Mutational analysis of a minibinder against a cupin domain protein

The target was a cupin type-2 domain-containing protein from Gluconobacter wancherniae.

Target sequence: MRALFVSIVALSAPALAHAQHLDASKVSVIHPKSGVDMQELLGQGAALNSARQSIARFSIAPGTEYPESYNRASEEIFIVIAGRGTVWLDGKAQSLNTGDLVKIAPGVRHKVRADANVALSFYAISAPPFRPDDYVQTH

Starting minibinder sequence: MTEEERKEQIEEQKAFFSEIYEQRIENIAAMIEEAENEEEREEKLQLLGFYPWEFAQMLKELEEKQ

Modelled complex:
Amino acid sequence: MRALFVSIVALSAPALAHAQHLDASKVSVIHPKSGVDMQELLGQGAALNSARQSIARFSIAPGTEYPESYNRASEEIFIVIAGRGTVWLDGKAQSLNTGDLVKIAPGVRHKVRADANVALSFYAISAPPFRPDDYVQTH
Amino acid sequence: MTEEERKEQIEEQKAFFSEIYEQRIENIAAMIEEAENEEEREEKLQLLGFYPWEFAQMLKELEEKQ
Repeated sequence: MRALFVSIVALSAPALAHAQHLDASKVSVIHPKSGVDMQELLGQGAALNSARQSIARFSIAPGTEYPESYNRASEEIFIVIAGRGTVWLDGKAQSLNTGDLVKIAPGVRHKVRADANVALSFYAISAPPFRPDDYVQTH
Repeated sequence: MTEEERKEQIEEQKAFFSEIYEQRIENIAAMIEEAENEEEREEKLQLLGFYPWEFAQMLKELEEKQ
């Protein structure tokens, strides 16, 4: 019976080992916490496999805050795709608007909040790729 | 932060990491089926970053942090 294997291949068909293109709408959404959606799009073992960096897409519901964290080793970059919000970098607030970039060095504590009336969406790029043991939640 | 709030955060973080690991397993499964030899297969398995028992230990250590 090949139906089981076909189902597995179909689930990950656009993410084959050497894939160069991804329809992000087909990547399953993860929920790090209530009001926060995340997709792991590119990285080591992600839908687009890459050993050099990772890319996740975040969507934060209006008025929702993602907890403060830092990365031990990775540099992280946010690219704001839609909406507005605020990022704190070691406690210093900066407004976020669509098209903005944020560079976050290893060890820099950061958190982000969507504005009260509009969702905030951004790509989070990490180099080296995101690993659970590199991530430290501080709040 | 109360102890209850701290425990809740830990459980959320564990669930988050578990979802990432499970999705990576699904992605890698297709890559492993295309591997031509044991060496290539092991290379693809390393993309998980943790063997299942190592991942379980990482989650347990997360619980022990306050």

All structures and outcomes were predicted rather than measured, and real binding may differ.

In round 1, E19F/L47H was predicted to impair binding severely relative to the starting design, the first incumbent. Binder Glu19, on helix 1, had rested against target Ile30, and binder Leu47, on helix 2, against target Gln44. The variant could not be placed reliably on the target, so the effects of the two new rings could not be separated.

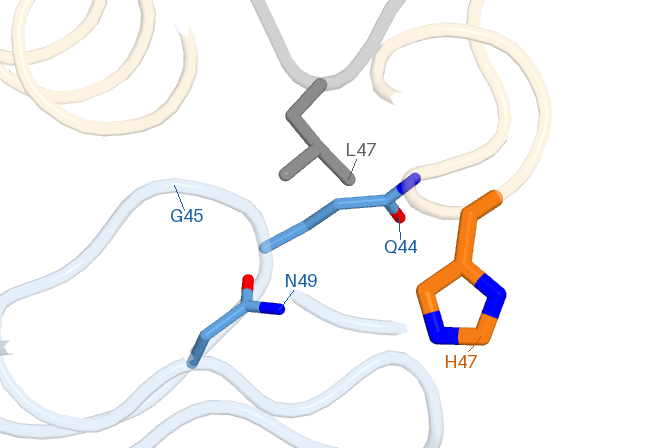
L47H overlaid on the earlier pose near target Gln44, Gly45 and Asn49, with the old side chain gray, the new one orange and target residues blue. These views use one predicted model apiece and draw its polar contacts as dashes; a bond that most other predictions lack is treated as absent in the text.

Round 2 tested E34L/F50W, which came out about level and was not kept. Binder Leu34 met target Ala13, whereas Trp50 lost the contacts that phenylalanine had made with target Pro132 and Asp133. Gains elsewhere, including binder Tyr21 against target Pro132, may have offset that loss.

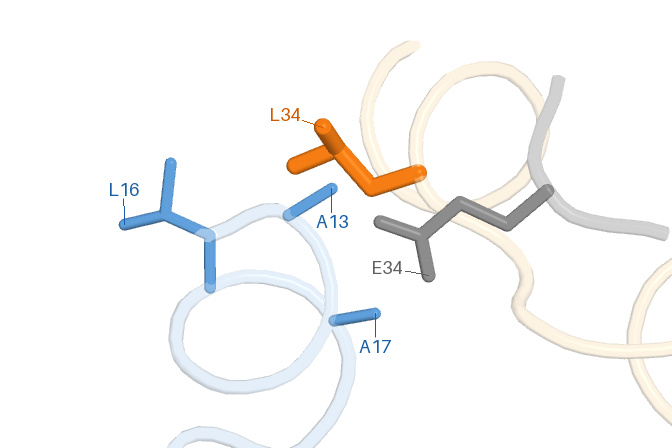
E34L near target Ala13, Leu16 and Ala17.

Q13I/R24Y/F50L underperformed badly in silico in round 3. Binder Arg24 had formed a salt bridge with target Glu40, touched Gly45 and hydrogen-bonded to the Phe130 backbone. Tyrosine cannot supply that positive charge, a plausible cost, but no dependable pose emerged and the other two mutations may have contributed.

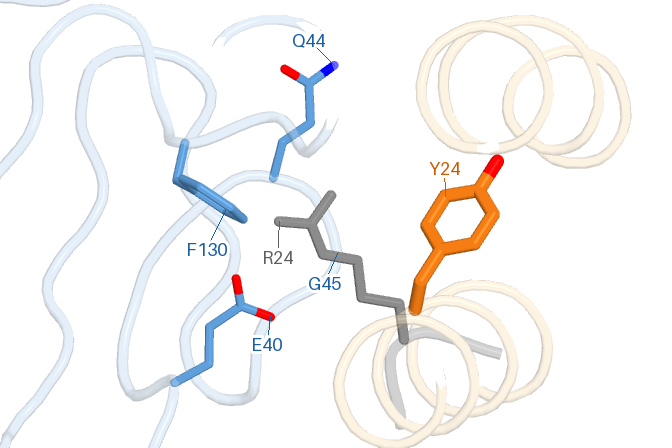
R24Y overlaid on the earlier pose near target Glu40, Gly45 and Phe130.

In round 4, N27V/E33W came out far behind in the prediction. Binder Asn27 had hydrogen-bonded to the backbone of target Gly45, which a valine side chain cannot do, while binder Glu33 had no stable partner. The missing bond offered one explanation, although the variant's placement was uncertain.

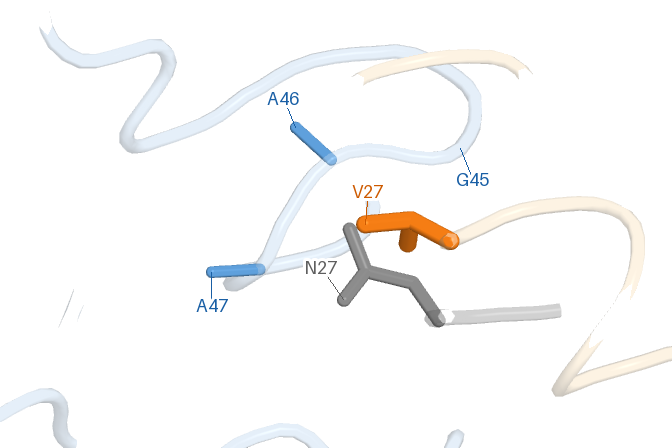
N27V overlaid on the earlier pose near target Gly45, Ala46 and Ala47.

F17P/I20V, in round 5, was expected to hurt greatly. Binder Phe17 had lain against target Pro132 and Tyr135, and binder Ile20 against target Met38 and Phe130. Both mutations removed nonpolar surface, and proline tends to break helices, which may explain why no clear binding mode was found.

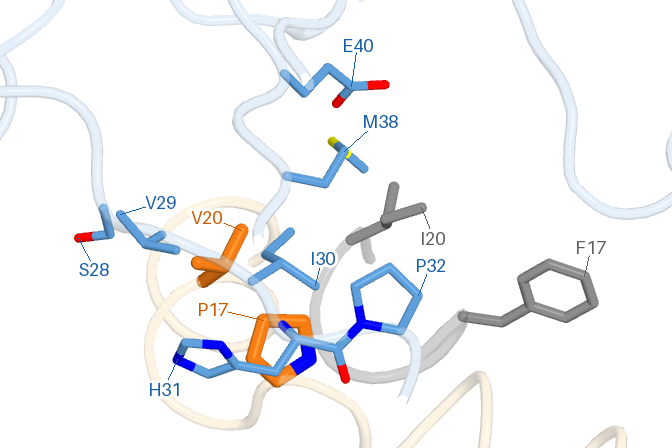
F17P/I20V overlaid on the earlier pose near target Ile30, Pro32, Met38 and Glu40.

Round 6 introduced R24K alone, which was inferior by the score, leaving the starting design as incumbent. Lysine kept the charge but lacked arginine's broad hydrogen-bonding group, and perhaps could not engage both target Glu40 and the Phe130 backbone. Its own contacts could not be assigned with confidence.

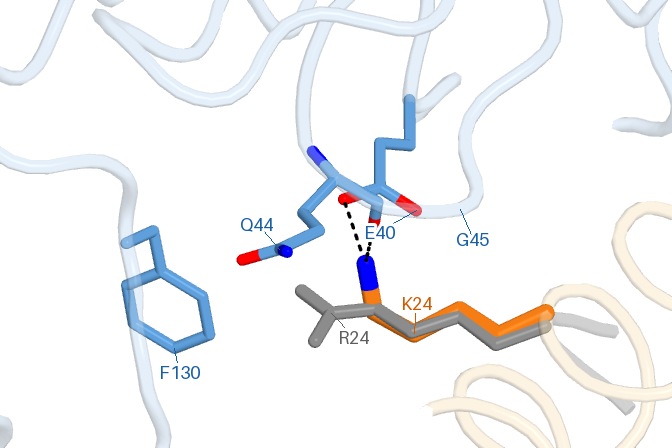
R24K near target Glu40, Gln44, Gly45 and Phe130.

In round 7, E19Q/A30S/M58K was predicted to improve binding and became the incumbent. Binder Gln19 stayed against target Ile30 and added a hydrogen bond to the His31 backbone. Where binder Met58 had only grazed target Pro132, Lys58 leaned on it and bonded to the backbones of Pro132 and Tyr135. Binder Ser30, like the alanine before it, had no lasting contact. The pose shifted, and binder Phe50 left target Pro132 and Asp133. Pairing polar side chains with exposed backbone probably helped, though no mutation was isolated.

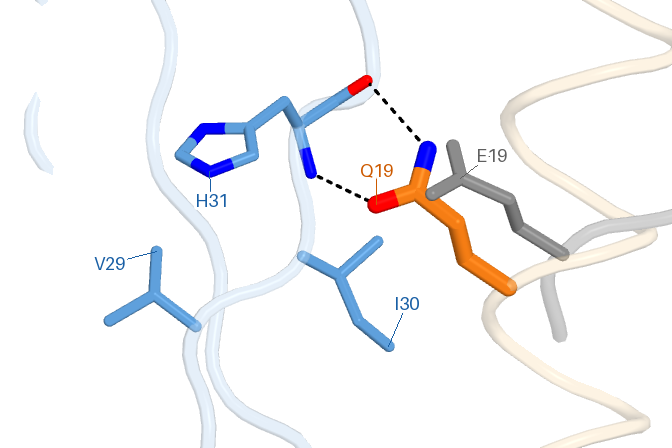
E19Q near target Val29, Ile30 and His31.

Q9S/Q23V/R24N fell behind this new incumbent in the round 8 prediction. Binder Asn24 still touched target Gly45 but lost the Glu40 salt bridge and the bond to Phe130, and binder Val23 scarcely reached target Ile30. A new hydrogen bond from binder Ser9 to target Gln137 apparently did not compensate.

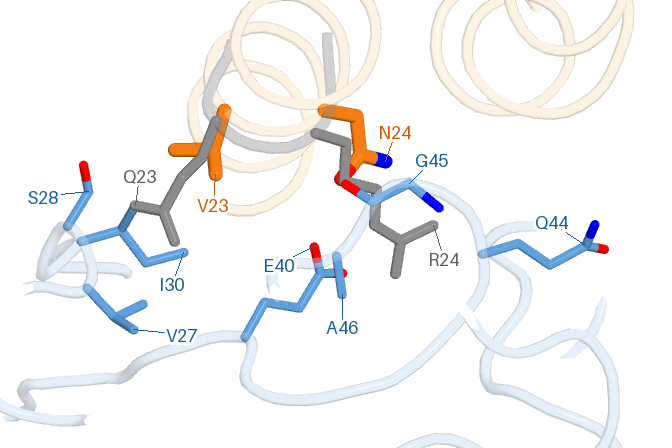
Q23V/R24N near target Ser28, Ile30, Glu40 and Gly45.

In round 9, E54L outperformed the incumbent by a wide margin in silico and was carried forward. Binder Glu54 had held a negative charge close to target Asp133, whereas leucine packed against both Pro132 and Asp133. Binder Phe17 also gained contact with target Phe130, and binder Phe55 with target Pro132. This single mutation most likely worked by exchanging charge repulsion for nonpolar packing.

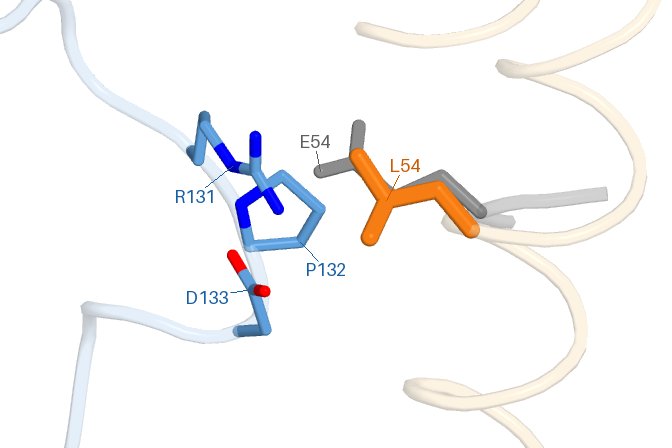
E54L near target Arg131, Pro132 and Asp133.

Round 10 combined Q13N/R24K/E40L/K58W and was far inferior by the score. Tryptophan removed the amine through which binder Lys58 had bonded to the target backbone, while binder Arg24 and Gln13, the latter a partner of target Gln137, also changed. The binder's own Glu40 had only brushed target His18. Without a credible pose, the loss could not be apportioned.

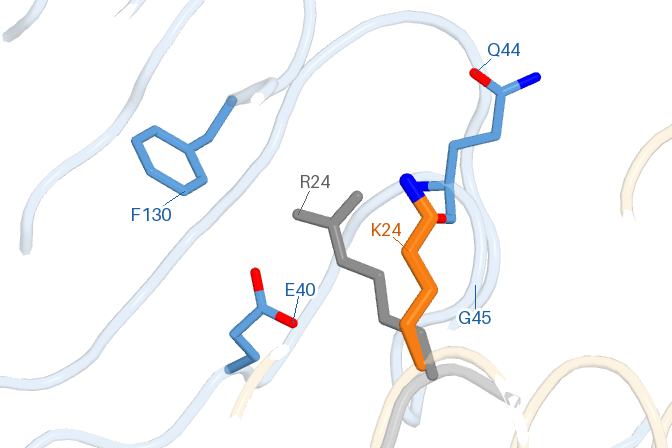
R24K overlaid on the earlier pose near target Glu40, Gln44, Gly45 and Phe130.

For I20H/M31W, in round 11, the prediction was a large impairment of binding. Binder Ile20 had contacted target Phe130, and binder Met31 had sat among target Ala17, Gly45 and Asn49. A polar ring and a bulky, rigid one may have fitted these sites poorly, but the variant's position remained unresolved.

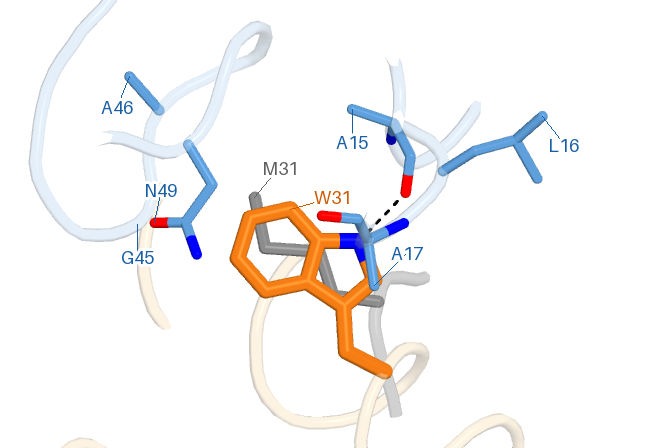
M31W near target Ala17, Gly45 and Asn49.

In round 12, R24P/K44R/Y51N underperformed heavily in silico and gave no trustworthy pose. Proline eliminated the charge facing target Glu40 and probably distorted helix 1. Binder Tyr51, which had bonded to the target Gln44 backbone, was also shortened, while binder Lys44 had been only marginally involved.

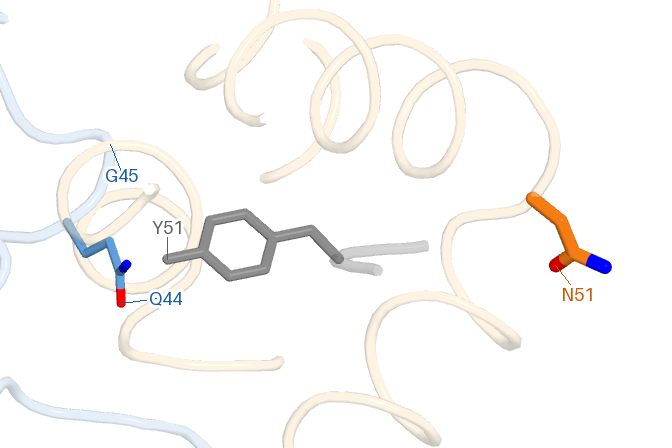
Y51N overlaid on the earlier pose near target Gln44 and Gly45.

Round 13 tried E12M/Q19L/S30Y/L45W, which was expected to hurt substantially. It removed the charge of binder Glu12 beside target Lys33 and the amide through which binder Gln19 had bonded to target His31. It also placed large aromatics at positions with little or no target contact. The complex was too uncertain to show which change mattered.

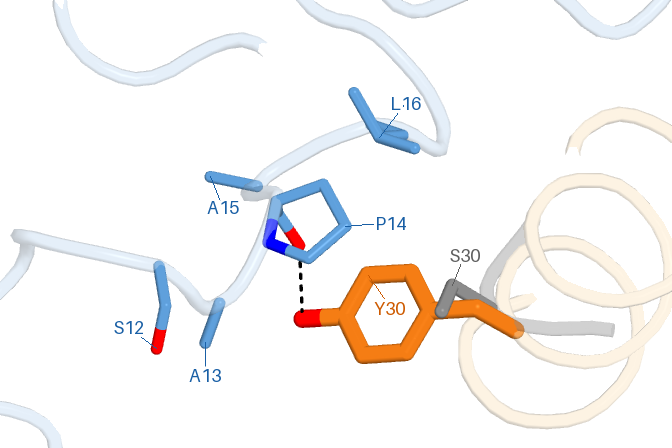
S30Y near target Ala13, Pro14 and Ala15.

E34N left predicted binding essentially unchanged in round 14 and was not retained. Binder Glu34 had skimmed target Ala17 and His18, whereas Asn34 met Ala15. Binder Asn27 and Met31 gained contact with target Leu16, and binder Arg24 lost target Gly45. As in round 2, extra contact at position 34 seemed to count for little.

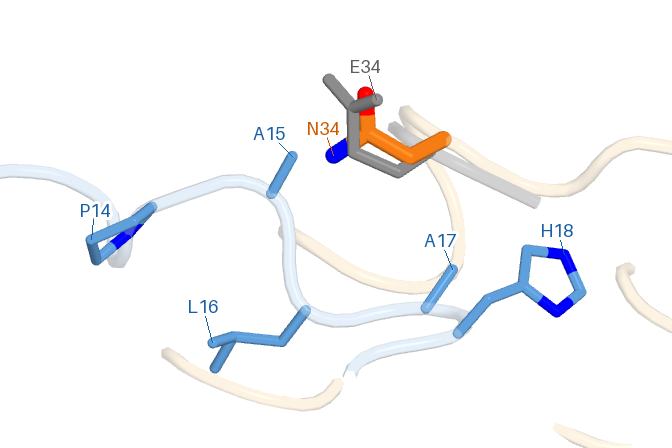
E34N near target Ala15, Leu16, Ala17 and His18.

In round 15, Q13E/I20L/I28T/Y51L came out ahead in the prediction and replaced the incumbent from round 9. Binder Leu20 reached target Ile30 and Glu40 as well as Phe130, suggesting that its differently branched shape fitted better. Binder Glu13 stayed on target Gln137, and in the shifted pose binder Gln9 touched target Pro67 and hydrogen-bonded to Gln137 and the Thr138 backbone. These gains apparently outweighed a weaker contact between binder Thr28 and target Gly45 and the loss of binder Tyr51's bond to target Gln44. No single mutation could be credited.

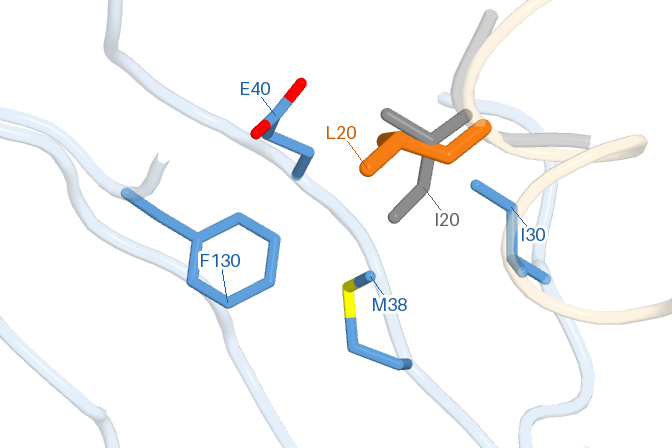
I20L near target Ile30, Met38, Glu40 and Phe130.

R24K/K44L was superior by the score in round 16 and was adopted. Binder Lys24 kept the salt bridge with target Glu40, exchanged the backbone bond at Phe130 for one at Gln44, and rested on Gly45 as the pose moved again. Binder Leu44, like the lysine it replaced, hardly reached target Asn49. Because R24K alone had underperformed in round 6, the intervening mutations may have created a setting that suited lysine, or K44L may have helped in a way the contacts did not reveal.

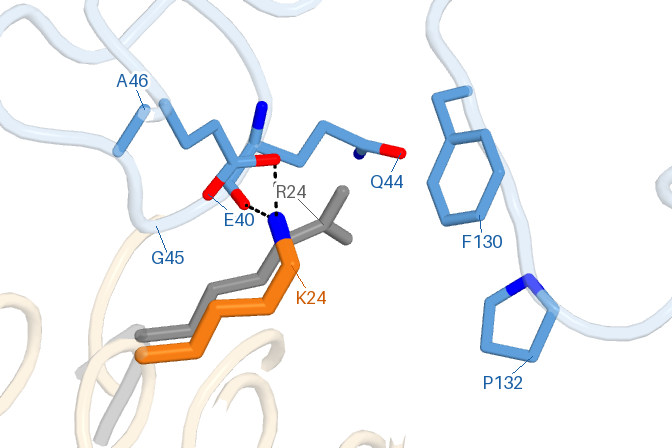
R24K near target Glu40, Gln44, Gly45 and Phe130.

The round 16 design was the best overall, far ahead of the start in the prediction and with a confidently modelled interface. It carried Q13E/E19Q/I20L/R24K/I28T/A30S/K44L/Y51L/E54L/M58K.

Final sequence: MTEEERKEQIEEEKAFFSQLYEQKIENTASMIEEAENEEEREELLQLLGFLPWLFAQKLKELEEKQ

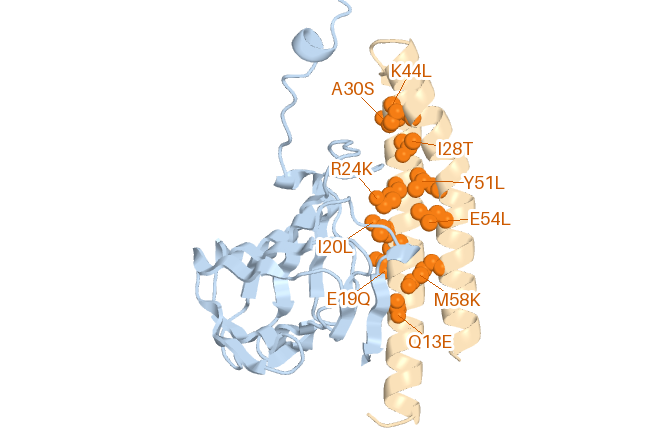
The final complex, with the target pale blue, the binder pale orange and side chains that differ from the start as orange spheres.

Overall, the predictions favored a nonpolar binder face covering two target patches. Binder Phe16, which was never varied, lay on target Ile30, Pro32 and Met38. Binder Phe17, Leu54 and Phe55 gathered around target Pro132, and binder Leu20 linked the patches through target Ile30 and Phe130. The clearest preference was for leucine over an acidic side chain at binder position 54, beside target Asp133.

Around this face, the predictions favored a positive charge at binder position 24 opposite target Glu40, with the choice of arginine or lysine apparently depending on context. The favored designs also offered hydrogen bonds to the target backbone through binder Gln9, Gln19, Asn27 and Lys58. They avoided proline in helix 1, a neutral residue at position 24, nonpolar replacements at positions 19, 27 and 58, and the pairing of His20 with Trp31, although each of these cautions came from variants carrying several mutations.